# Designing a nanobody against a Prevotellaceae peptidase M15A protein

An arginine, with its long arm and positively charged tip, stands beside a largely nonpolar stretch of helix on the target, a peptidase M15A C-terminal domain-containing protein from Prevotellaceae. The sequence shown may be just one domain of that protein.

Target sequence: MEQILQLNSETHLSSHFVLGEFTRSKYPEVYNIPSHQAIAHLKNLCRWLEVLRERAAQPIVINSGYRSPQLNKRVGGAPTSNHLTGCAADIRTSGMEQAITYAAILLAYARESQQEFDELLIEKNRYGAVWLHFAVRPSTPSASPGNASPSTPSPSSKNRHKVAFIQA

The binder is a 118-residue nanobody (VHH).

Starting sequence: EVQLVESGGGLVQPGGSLRLSCAASGYTSGIIYMGWYRQAPGKGREFVAAILFIGIKFYADSVKGRFTISRDNSKNTVYLQMNSLRAEDTAVYYCAAISLLNLNYDYWGQGTQVTVSS

Predicted structure:
């Protein structure tokens, strides 16, 4: 007998985040089911979001997470968007002060844990809404097994990509 | 440009206390994070404590309950009060800052030596 594990919107990606928070959209007619690989990236993203949640001491609301190619086209996303691979989330904020606070928490965590991310952008639309776009890197090859020094730190913060900017 | 100058390091007996200071100068209005890191001989640099511009504070588990970070906004100075010092706290302590105007650039001080020895 084959047991089938079903993934649904209530599937936990981490202690406080479930799959549905990253897959819901305002276009329910558009297919938006991530691959197993994209879910692995979302789980990695959620490790960062758990630190953010704890340190900000409040719930973290995801405006947009995984986007299928069809959904990404519908919302006008770039063809190279990190949302396409489950590596990115657009995080709701109450405004610029909260966006900067969240950015500072994530930057500090990257530095203190010697981990890298791909994007950290403070974005604003023409109506004044401000959100934080955060993207992790896809899986990085591990250091060579057996001969790697476990005390060698990860590359410096100079490997962070793309800094905050405001879109009109 | 931001410059960071640490002070207050020294030699102290186990169980003693020291207070480190980090004074920021230059373009300080954009600083959103100031923190303390330390590096013991033969080890990597490790996080100790940090404070955000809105006053939220963080500590490494190894120093919680013994170290306190604080800030004097009138002087752009951050302090690390280190109590109940142990031999394993011996390290060069570095101040670090992040500025809103250049989020990809880390500002570092030159470090101050803390030695805990009987």
């Amino acid at each position: 007998m084959e047991q089938i594990l079903q993934l649904n919107s209530e599937t936990h990606l981490s202690s406080h985040f479930v799959l549905g928070e990253f897959t819901r959209s305002k276009y329910p007619e558009v297919y938006n089911i991530p691959s197993h690989q994209a879910i692995a990236h979302l789980k990695n993203l959620c490790r960062w979001l758990e630190v953010l949640r704890e340190r900000a001491a409040q719930p973290i609301v995801i405006n947009s997470g995984y986007r299928s190619p069809q959904l990404n086209k519908r919302v006008g996303g770039a063809p190279t968007s990190n949302h396409l691979t489950g590596c990115a989330a657009d995080i709701r904020t109450s405004g610029m002060e909260q966006a900067i606070t969240y950015a500072a928490i994530l930057l500090a965590y990257a530095r203190e844990s010697q981990q890298e991310f791909d994007e950290l952008l403070i974005e604003k639309n023409r109506y004044g809404a401000v959100w934080l776009h955060f993207a992790v890197r896809p899986s990085t090859p591990s250091a060579s097994p057996g001969n790697a020094s476990p005390s060698t730190p990860s590359p410096s913060s100079k490997n962070r990509h793309k800094v905050a900017f405001i879109q009109a | 440009e931001v410059q960071l100058v640490e002070s207050g390091g020294g030699l102290v007996q186990p169980g003693g206390s020291l207070r480190l200071s980090c004074a920021a100068s230059g373009y300080t209005s954009g600083i959103i994070y100031m923190g303390w890191y330390r590096q013991a001989p033969g080890k990597g640099r490790e996080f100790v404590a940090a404070i955000l511009f809105i006053g939220i504070k963080f500590y490494a588990d190894s120093v919680k309950g013994r170290f306190t970070i604080s800030r004097d906004n009138s002087k752009n100075t951050v302090y690390l009060q280190m109590n109940s010092l142990r031999a394993e706290d011996t390290a060069v302590y570095y101040c670090a800052a992040i500025s809103l105007l250049n989020l990809n650039y880390d500002y570092w001080g030159q470090g101050t030596q803390v030695t805990v020895s009987s």

All structures and binding effects here are computed predictions, not laboratory measurements. Residues are numbered sequentially along each chain, not by an antibody convention.

At the start, the binder's loops cover the target's helical face from Ile100 to Ala108. Binder Asp106 pairs with the arginine, target Arg111, while binder Phe47 and Phe58 meet target Glu112 and Arg55, respectively. Each variant is made from and compared with the best design so far, called the reference.

## 1. I32L

Problem: Does I32L strengthen the predicted binding of the nanobody to the target?

Solution: No, predicted binding gets weaker. In CDR1, binder Ile32 rests against target Ile100 and Ala104, but leucine keeps only Ile100. Binder Leu100 and Leu103 also lose their contacts with target Ile100 and Leu107, respectively. Leucine is as large and greasy as isoleucine but branches farther from the backbone, so shape probably matters here. The starting design remains the reference.

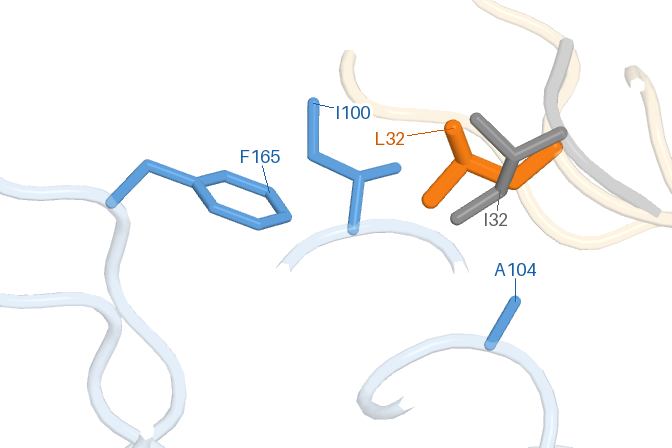
The I32L substitution near target Ile100, Ala104 and Phe165, with the old side chain in gray, the new one in orange and target residues in blue. Here and below, any dashes link polar atoms that lie close in one sampled model; the description keeps to bonds found in a majority of the models.

## 2. Y33F and F58V

Problem: Might the variant with Y33F and F58V be expected to bind the target more poorly?

Solution: Yes, much poorer binding is expected. In the reference, binder Tyr33 in CDR1 covers target Ala108, and Phe58 in CDR2 lies against target Arg55. One substitution removes a hydroxyl and the other an aromatic ring. The variant cannot be placed reliably on the target, and neither change can be blamed alone. Both are dropped.

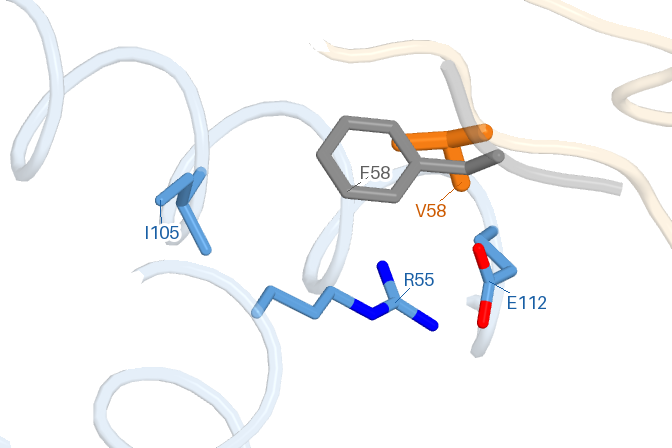
The F58V substitution with target Arg55, Ile105 and Glu112.

## 3. N104Y

Problem: In the prediction, does the N104Y variant still hold onto the target as well as before?

Solution: No, it is predicted to hold on less well. Binder Asn104 in CDR3 sits against target Val163. Tyrosine gives up that contact and only grazes target His161. The large ring apparently finds no snug place here, so asparagine stays.

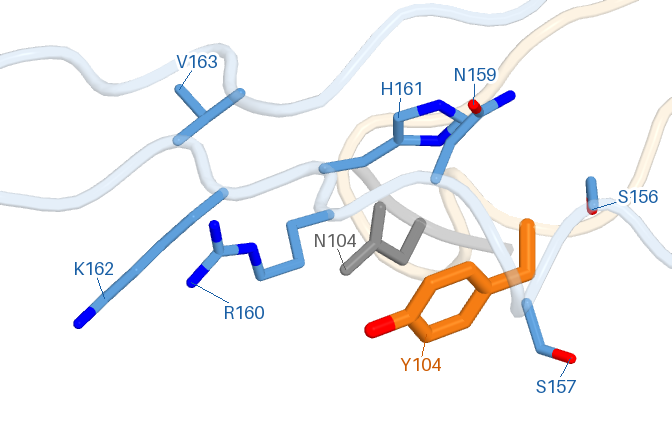
The N104Y substitution beside target residues including Arg160, His161, Lys162 and Val163.

## 4. Y33V

Problem: Is Y33V likely to strengthen binding?

Solution: No, it is predicted to weaken it. Binder Tyr33 contacts target Ala108, whereas valine meets target Ile100 in a different binding pose. A small alanine leaves room on a helix surface for a broad ring, and valine may be too short to fill that space. The reference is unchanged.

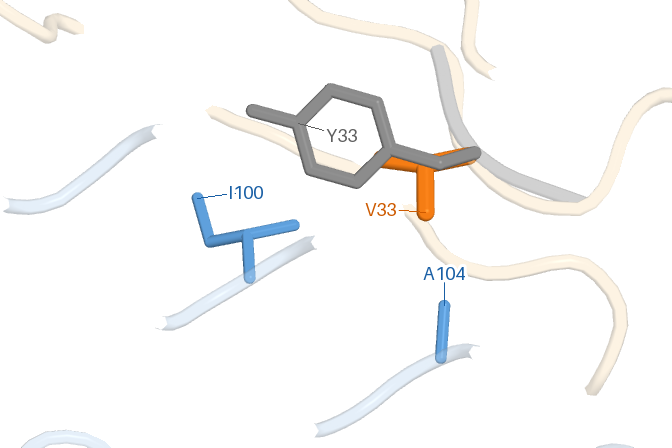
The Y33V substitution near target Ile100 and Ala104, with the old binder laid onto the new pose.

## 5. Y33V and F58M

Problem: Do Y33V and F58M together strengthen predicted binding?

Solution: No, predicted binding gets weaker. Binder Val33 now touches target Ala104 instead of the Ala108 that tyrosine covers. Flexible Met58 keeps the contact Phe58 makes with target Arg55 and also reaches Ala108. Covering that alanine from another position is apparently not enough to make up for the tyrosine. Neither substitution is kept.

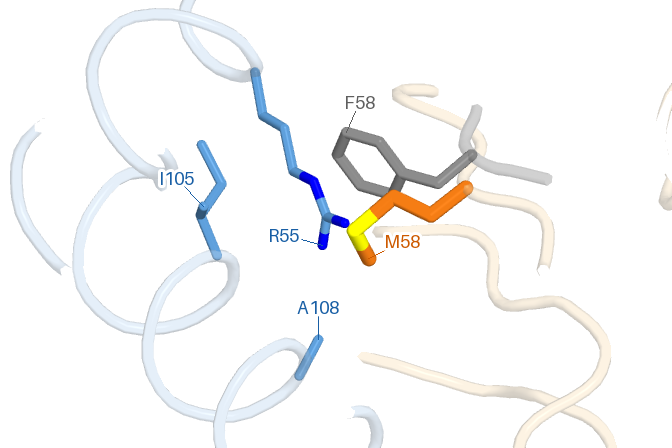
The F58M substitution with target Arg55, Ile105 and Ala108.

## 6. Y33H and A96F

Problem: Might the variant with Y33H and A96F be expected to bind more poorly?

Solution: Yes, far poorer binding is expected. Histidine puts a smaller, more polar ring where binder Tyr33 meets target Ala108. Phenylalanine adds bulk at the base of CDR3, where binder Ala96 has no consistent target contact. No dependable binding arrangement emerges, and either change could be responsible. The reference stands.

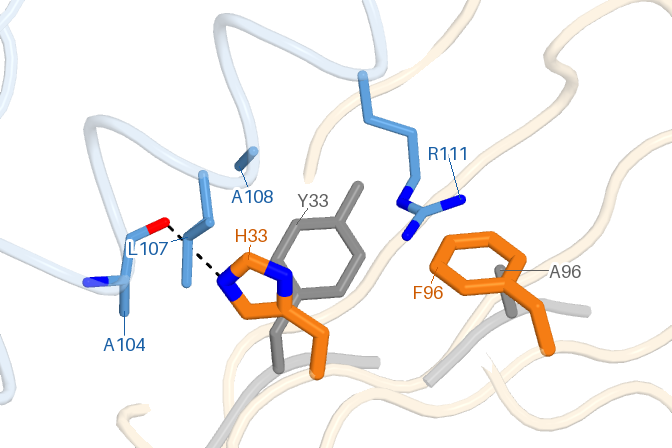
The Y33H and A96F substitutions with target Ala104, Leu107, Ala108 and Arg111.

## 7. L52A

Problem: Is the L52A variant predicted to hold onto the target as well as before?

Solution: No, its predicted hold is far weaker. Binder Leu52 in CDR2 nestles against target Ala104 and Ile105, in the middle of the nonpolar face. With alanine, the modelled binder finds no reliable position. Trimming the side chain to a methyl group probably leaves a gap in this central packing, and leucine is retained.

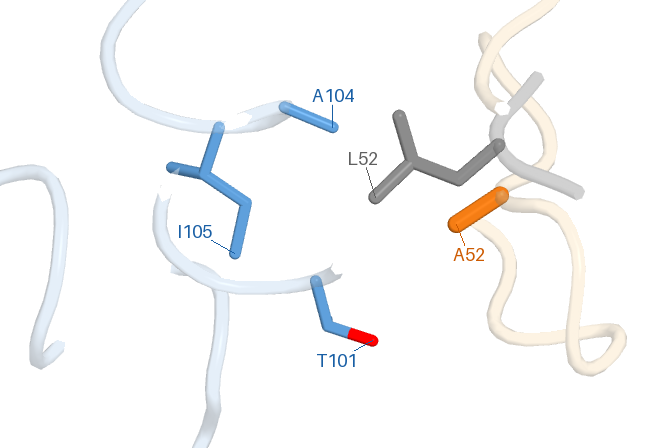
The L52A substitution with target Thr101, Ala104 and Ile105.

## 8. D106N

Problem: Is D106N likely to strengthen binding?

Solution: No, it is predicted to weaken it greatly. Binder Asp106 in CDR3 lies against target Arg111 and forms a salt bridge with it. Asparagine has nearly the same shape but no charge, and the variant's placement becomes uncertain. So large an effect from so small a change suggests that the charge pair anchors the binder. Aspartate stays.

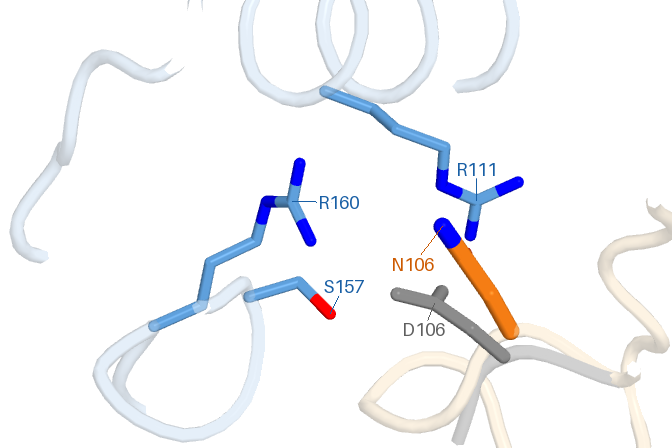
The D106N substitution near target Arg111, Ser157 and Arg160, with the variant laid onto the earlier design's pose.

## 9. L52F

Problem: Does L52F strengthen predicted binding?

Solution: No, predicted binding gets much weaker. Phenylalanine keeps position 52 hydrophobic, yet no trustworthy arrangement replaces the fit of binder Leu52 against target Ala104 and Ile105. Together with L52A, this suggests a space of limited size, which alanine underfills and a rigid ring crowds. The reference keeps leucine.

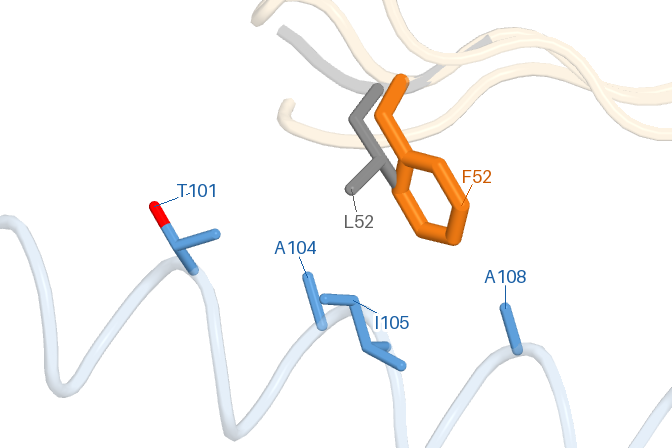
The L52F substitution with target Thr101, Ala104, Ile105 and Ala108.

## 10. I54N

Problem: Might the I54N variant be expected to bind more poorly?

Solution: No; it is predicted to bind better. Binder Ile54 in CDR2 simply leans on target Thr101, while asparagine forms a hydrogen bond with it. Threonine carries a hydroxyl, so an amide is plausibly a better partner than a hydrocarbon at this end of the site. The I54N variant becomes the reference.

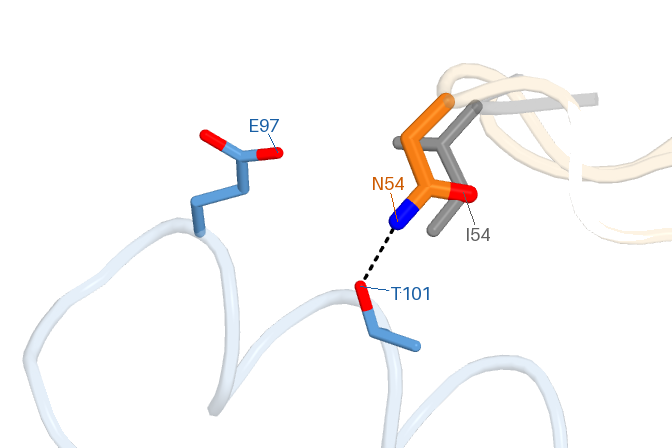
The I54N substitution with target Glu97 and Thr101.

## 11. N54A

Problem: In the prediction, does the N54A variant still hold on as well as the reference?

Solution: No, it is expected to hold on less well. Alanine loses the hydrogen bond from binder Asn54 to target Thr101 and only brushes that residue. This suggests that asparagine helps through its polar group, rather than merely by removing the bulk of isoleucine. Asn54 stays.

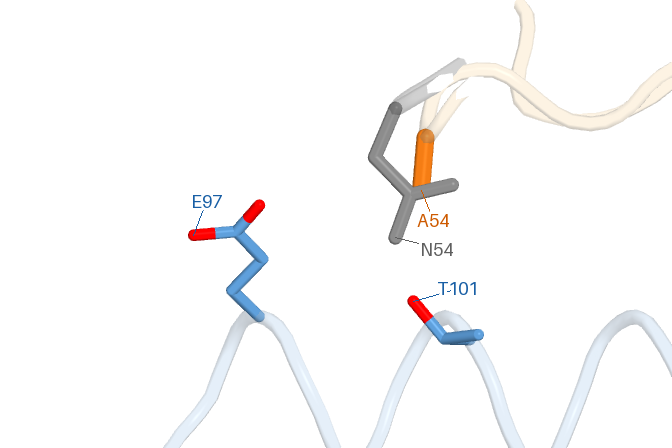
The N54A substitution with target Glu97 and Thr101.

## 12. N54K

Problem: Is N54K likely to strengthen binding?

Solution: No, it probably weakens it, according to the prediction. Lysine trades the hydrogen bond of binder Asn54 with target Thr101 for packing and a salt bridge with target Glu97. Elsewhere, the reference's hydrogen bond between the backbone of binder Leu103 and target Arg111 disappears. A salt bridge on a long, flexible side chain may not repay those losses. The reference is unchanged.

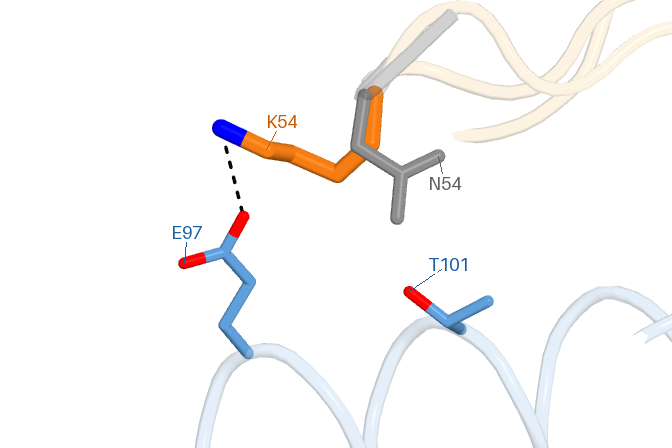
The N54K substitution with target Glu97 and Thr101.

## 13. I56V

Problem: Does I56V strengthen predicted binding?

Solution: No, predicted binding gets weaker. Binder Ile56 in CDR2 lightly touches target Arg55 and Thr101, and valine, one carbon smaller, reaches only Arg55. The backbone hydrogen bond from binder Leu103 to target Arg111 is again lost. Even a marginal contact may help seat the binder, though the link to that distant bond is unclear. Isoleucine is retained.

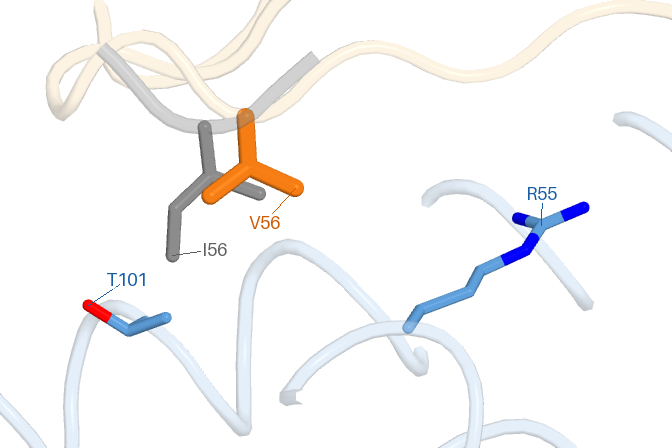
The I56V substitution with target Arg55 and Thr101.

## 14. N104D and Y105S

Problem: Might the variant with N104D and Y105S be expected to bind more poorly?

Solution: No; better binding is expected. In CDR3, binder Asp104 exchanges asparagine's contact with target Val163 for glancing contacts with target Arg111 and His161. Binder Ser105 skims Arg111, just as tyrosine does. Farther away, binder Phe47 gains contact with target Arg55, and binder Asn54 gains a hydrogen bond to target Glu97.

Extra negative charge may suit the neighborhood of Arg111, but no new salt bridge appears, and neither substitution can be credited alone. Both enter the reference.

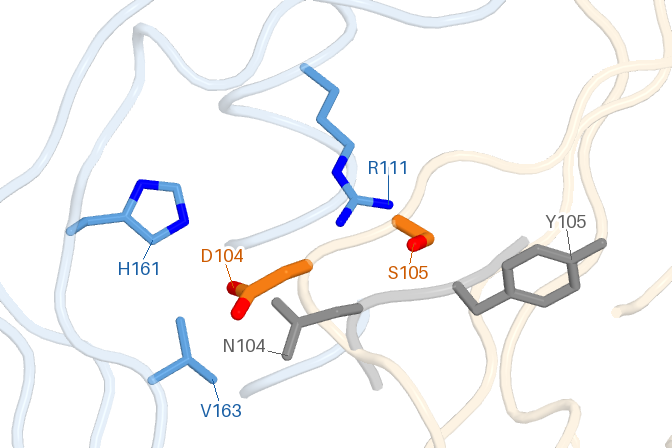
The N104D and Y105S substitutions with target Arg111, His161 and Val163.

## 15. A50Y

Problem: Is the A50Y variant predicted to hold onto the target as well as before?

Solution: Yes, and even better in the prediction. Binder Ala50 in CDR2 makes no lasting target contact. Tyrosine covers target Ala108 and hydrogen-bonds to target Arg55, apparently putting both its ring and its hydroxyl to use.

The pose shifts as well. Binder framework residue Tyr37 now lies against target Arg111 and hydrogen-bonds to the backbone of target Glu112, while binder Leu52 moves from target Thr101 to Ala104. The recently gained contacts of binder Phe47 with Arg55 and binder Asn54 with Glu97 are lost. The benefit may therefore come partly from reseating the whole binder. This variant becomes the reference.

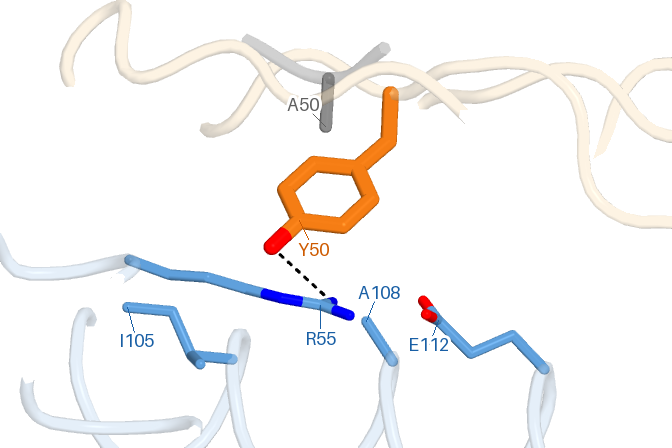
The A50Y substitution with target Arg55, Ile105, Ala108 and Glu112.

## 16. I32S and A96V

Problem: Are I32S and A96V together likely to strengthen binding?

Solution: No, they are predicted to weaken it. Small, polar Ser32 only brushes target Ile100 and Ala104, where binder Ile32 fits closely. Binder Val96 loses alanine's faint contact with target Arg111, and binder Tyr37 loses both its packing and its hydrogen bond with target Glu112. Poorer nonpolar coverage at position 32 would agree with I32L, but the two effects cannot be separated. Neither substitution is kept.

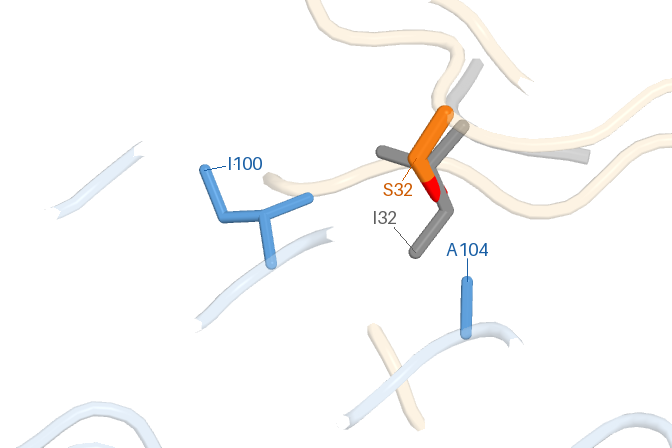
The I32S substitution with target Ile100 and Ala104.

## The final design

The best design is variant 15, which carries A50Y, I54N, N104D and Y105S. It is predicted to bind far better than the starting design, and its interface is modelled with confidence.

Final sequence: EVQLVESGGGLVQPGGSLRLSCAASGYTSGIIYMGWYRQAPGKGREFVAYILFNGIKFYADSVKGRFTISRDNSKNTVYLQMNSLRAEDTAVYYCAAISLLNLDSDYWGQGTQVTVSS

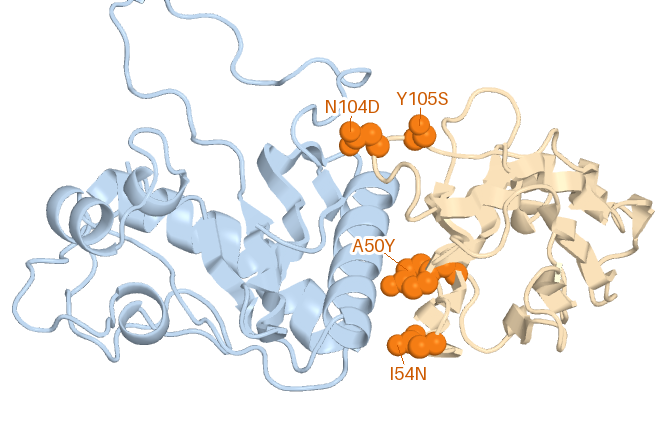
The whole final complex, with the target in pale blue, the binder in pale orange and side chains that differ from the start as orange spheres.

## What this target wants from a binder

The predictions favor closely fitted hydrophobic side chains over the target's helical face. Binder Ile32 covers target Ile100 and Ala104, Leu52 fits against Ala104 and Ile105, and Tyr33 covers Ala108. Binder Phe53, Ile98, Leu100 and Leu103 extend this packing, though none is tested by substitution.

Around that core, they favor specific polar partners: binder Asp106 for target Arg111, Asn54 for target Thr101, and Tyr50 for target Arg55. Binder Tyr37, Phe47, Phe58 and Trp108 add aromatic contacts around the two arginines and target Glu112. Binder Asp104 and Ser105 are favored as a pair.

The predictions argue most strongly against neutralizing binder Asp106 or changing Leu52 to something much smaller or bulkier. They also disfavor leucine at 32, alanine or lysine in place of Asn54, valine at 56, tyrosine at 104, and every variant tried that replaces Tyr33.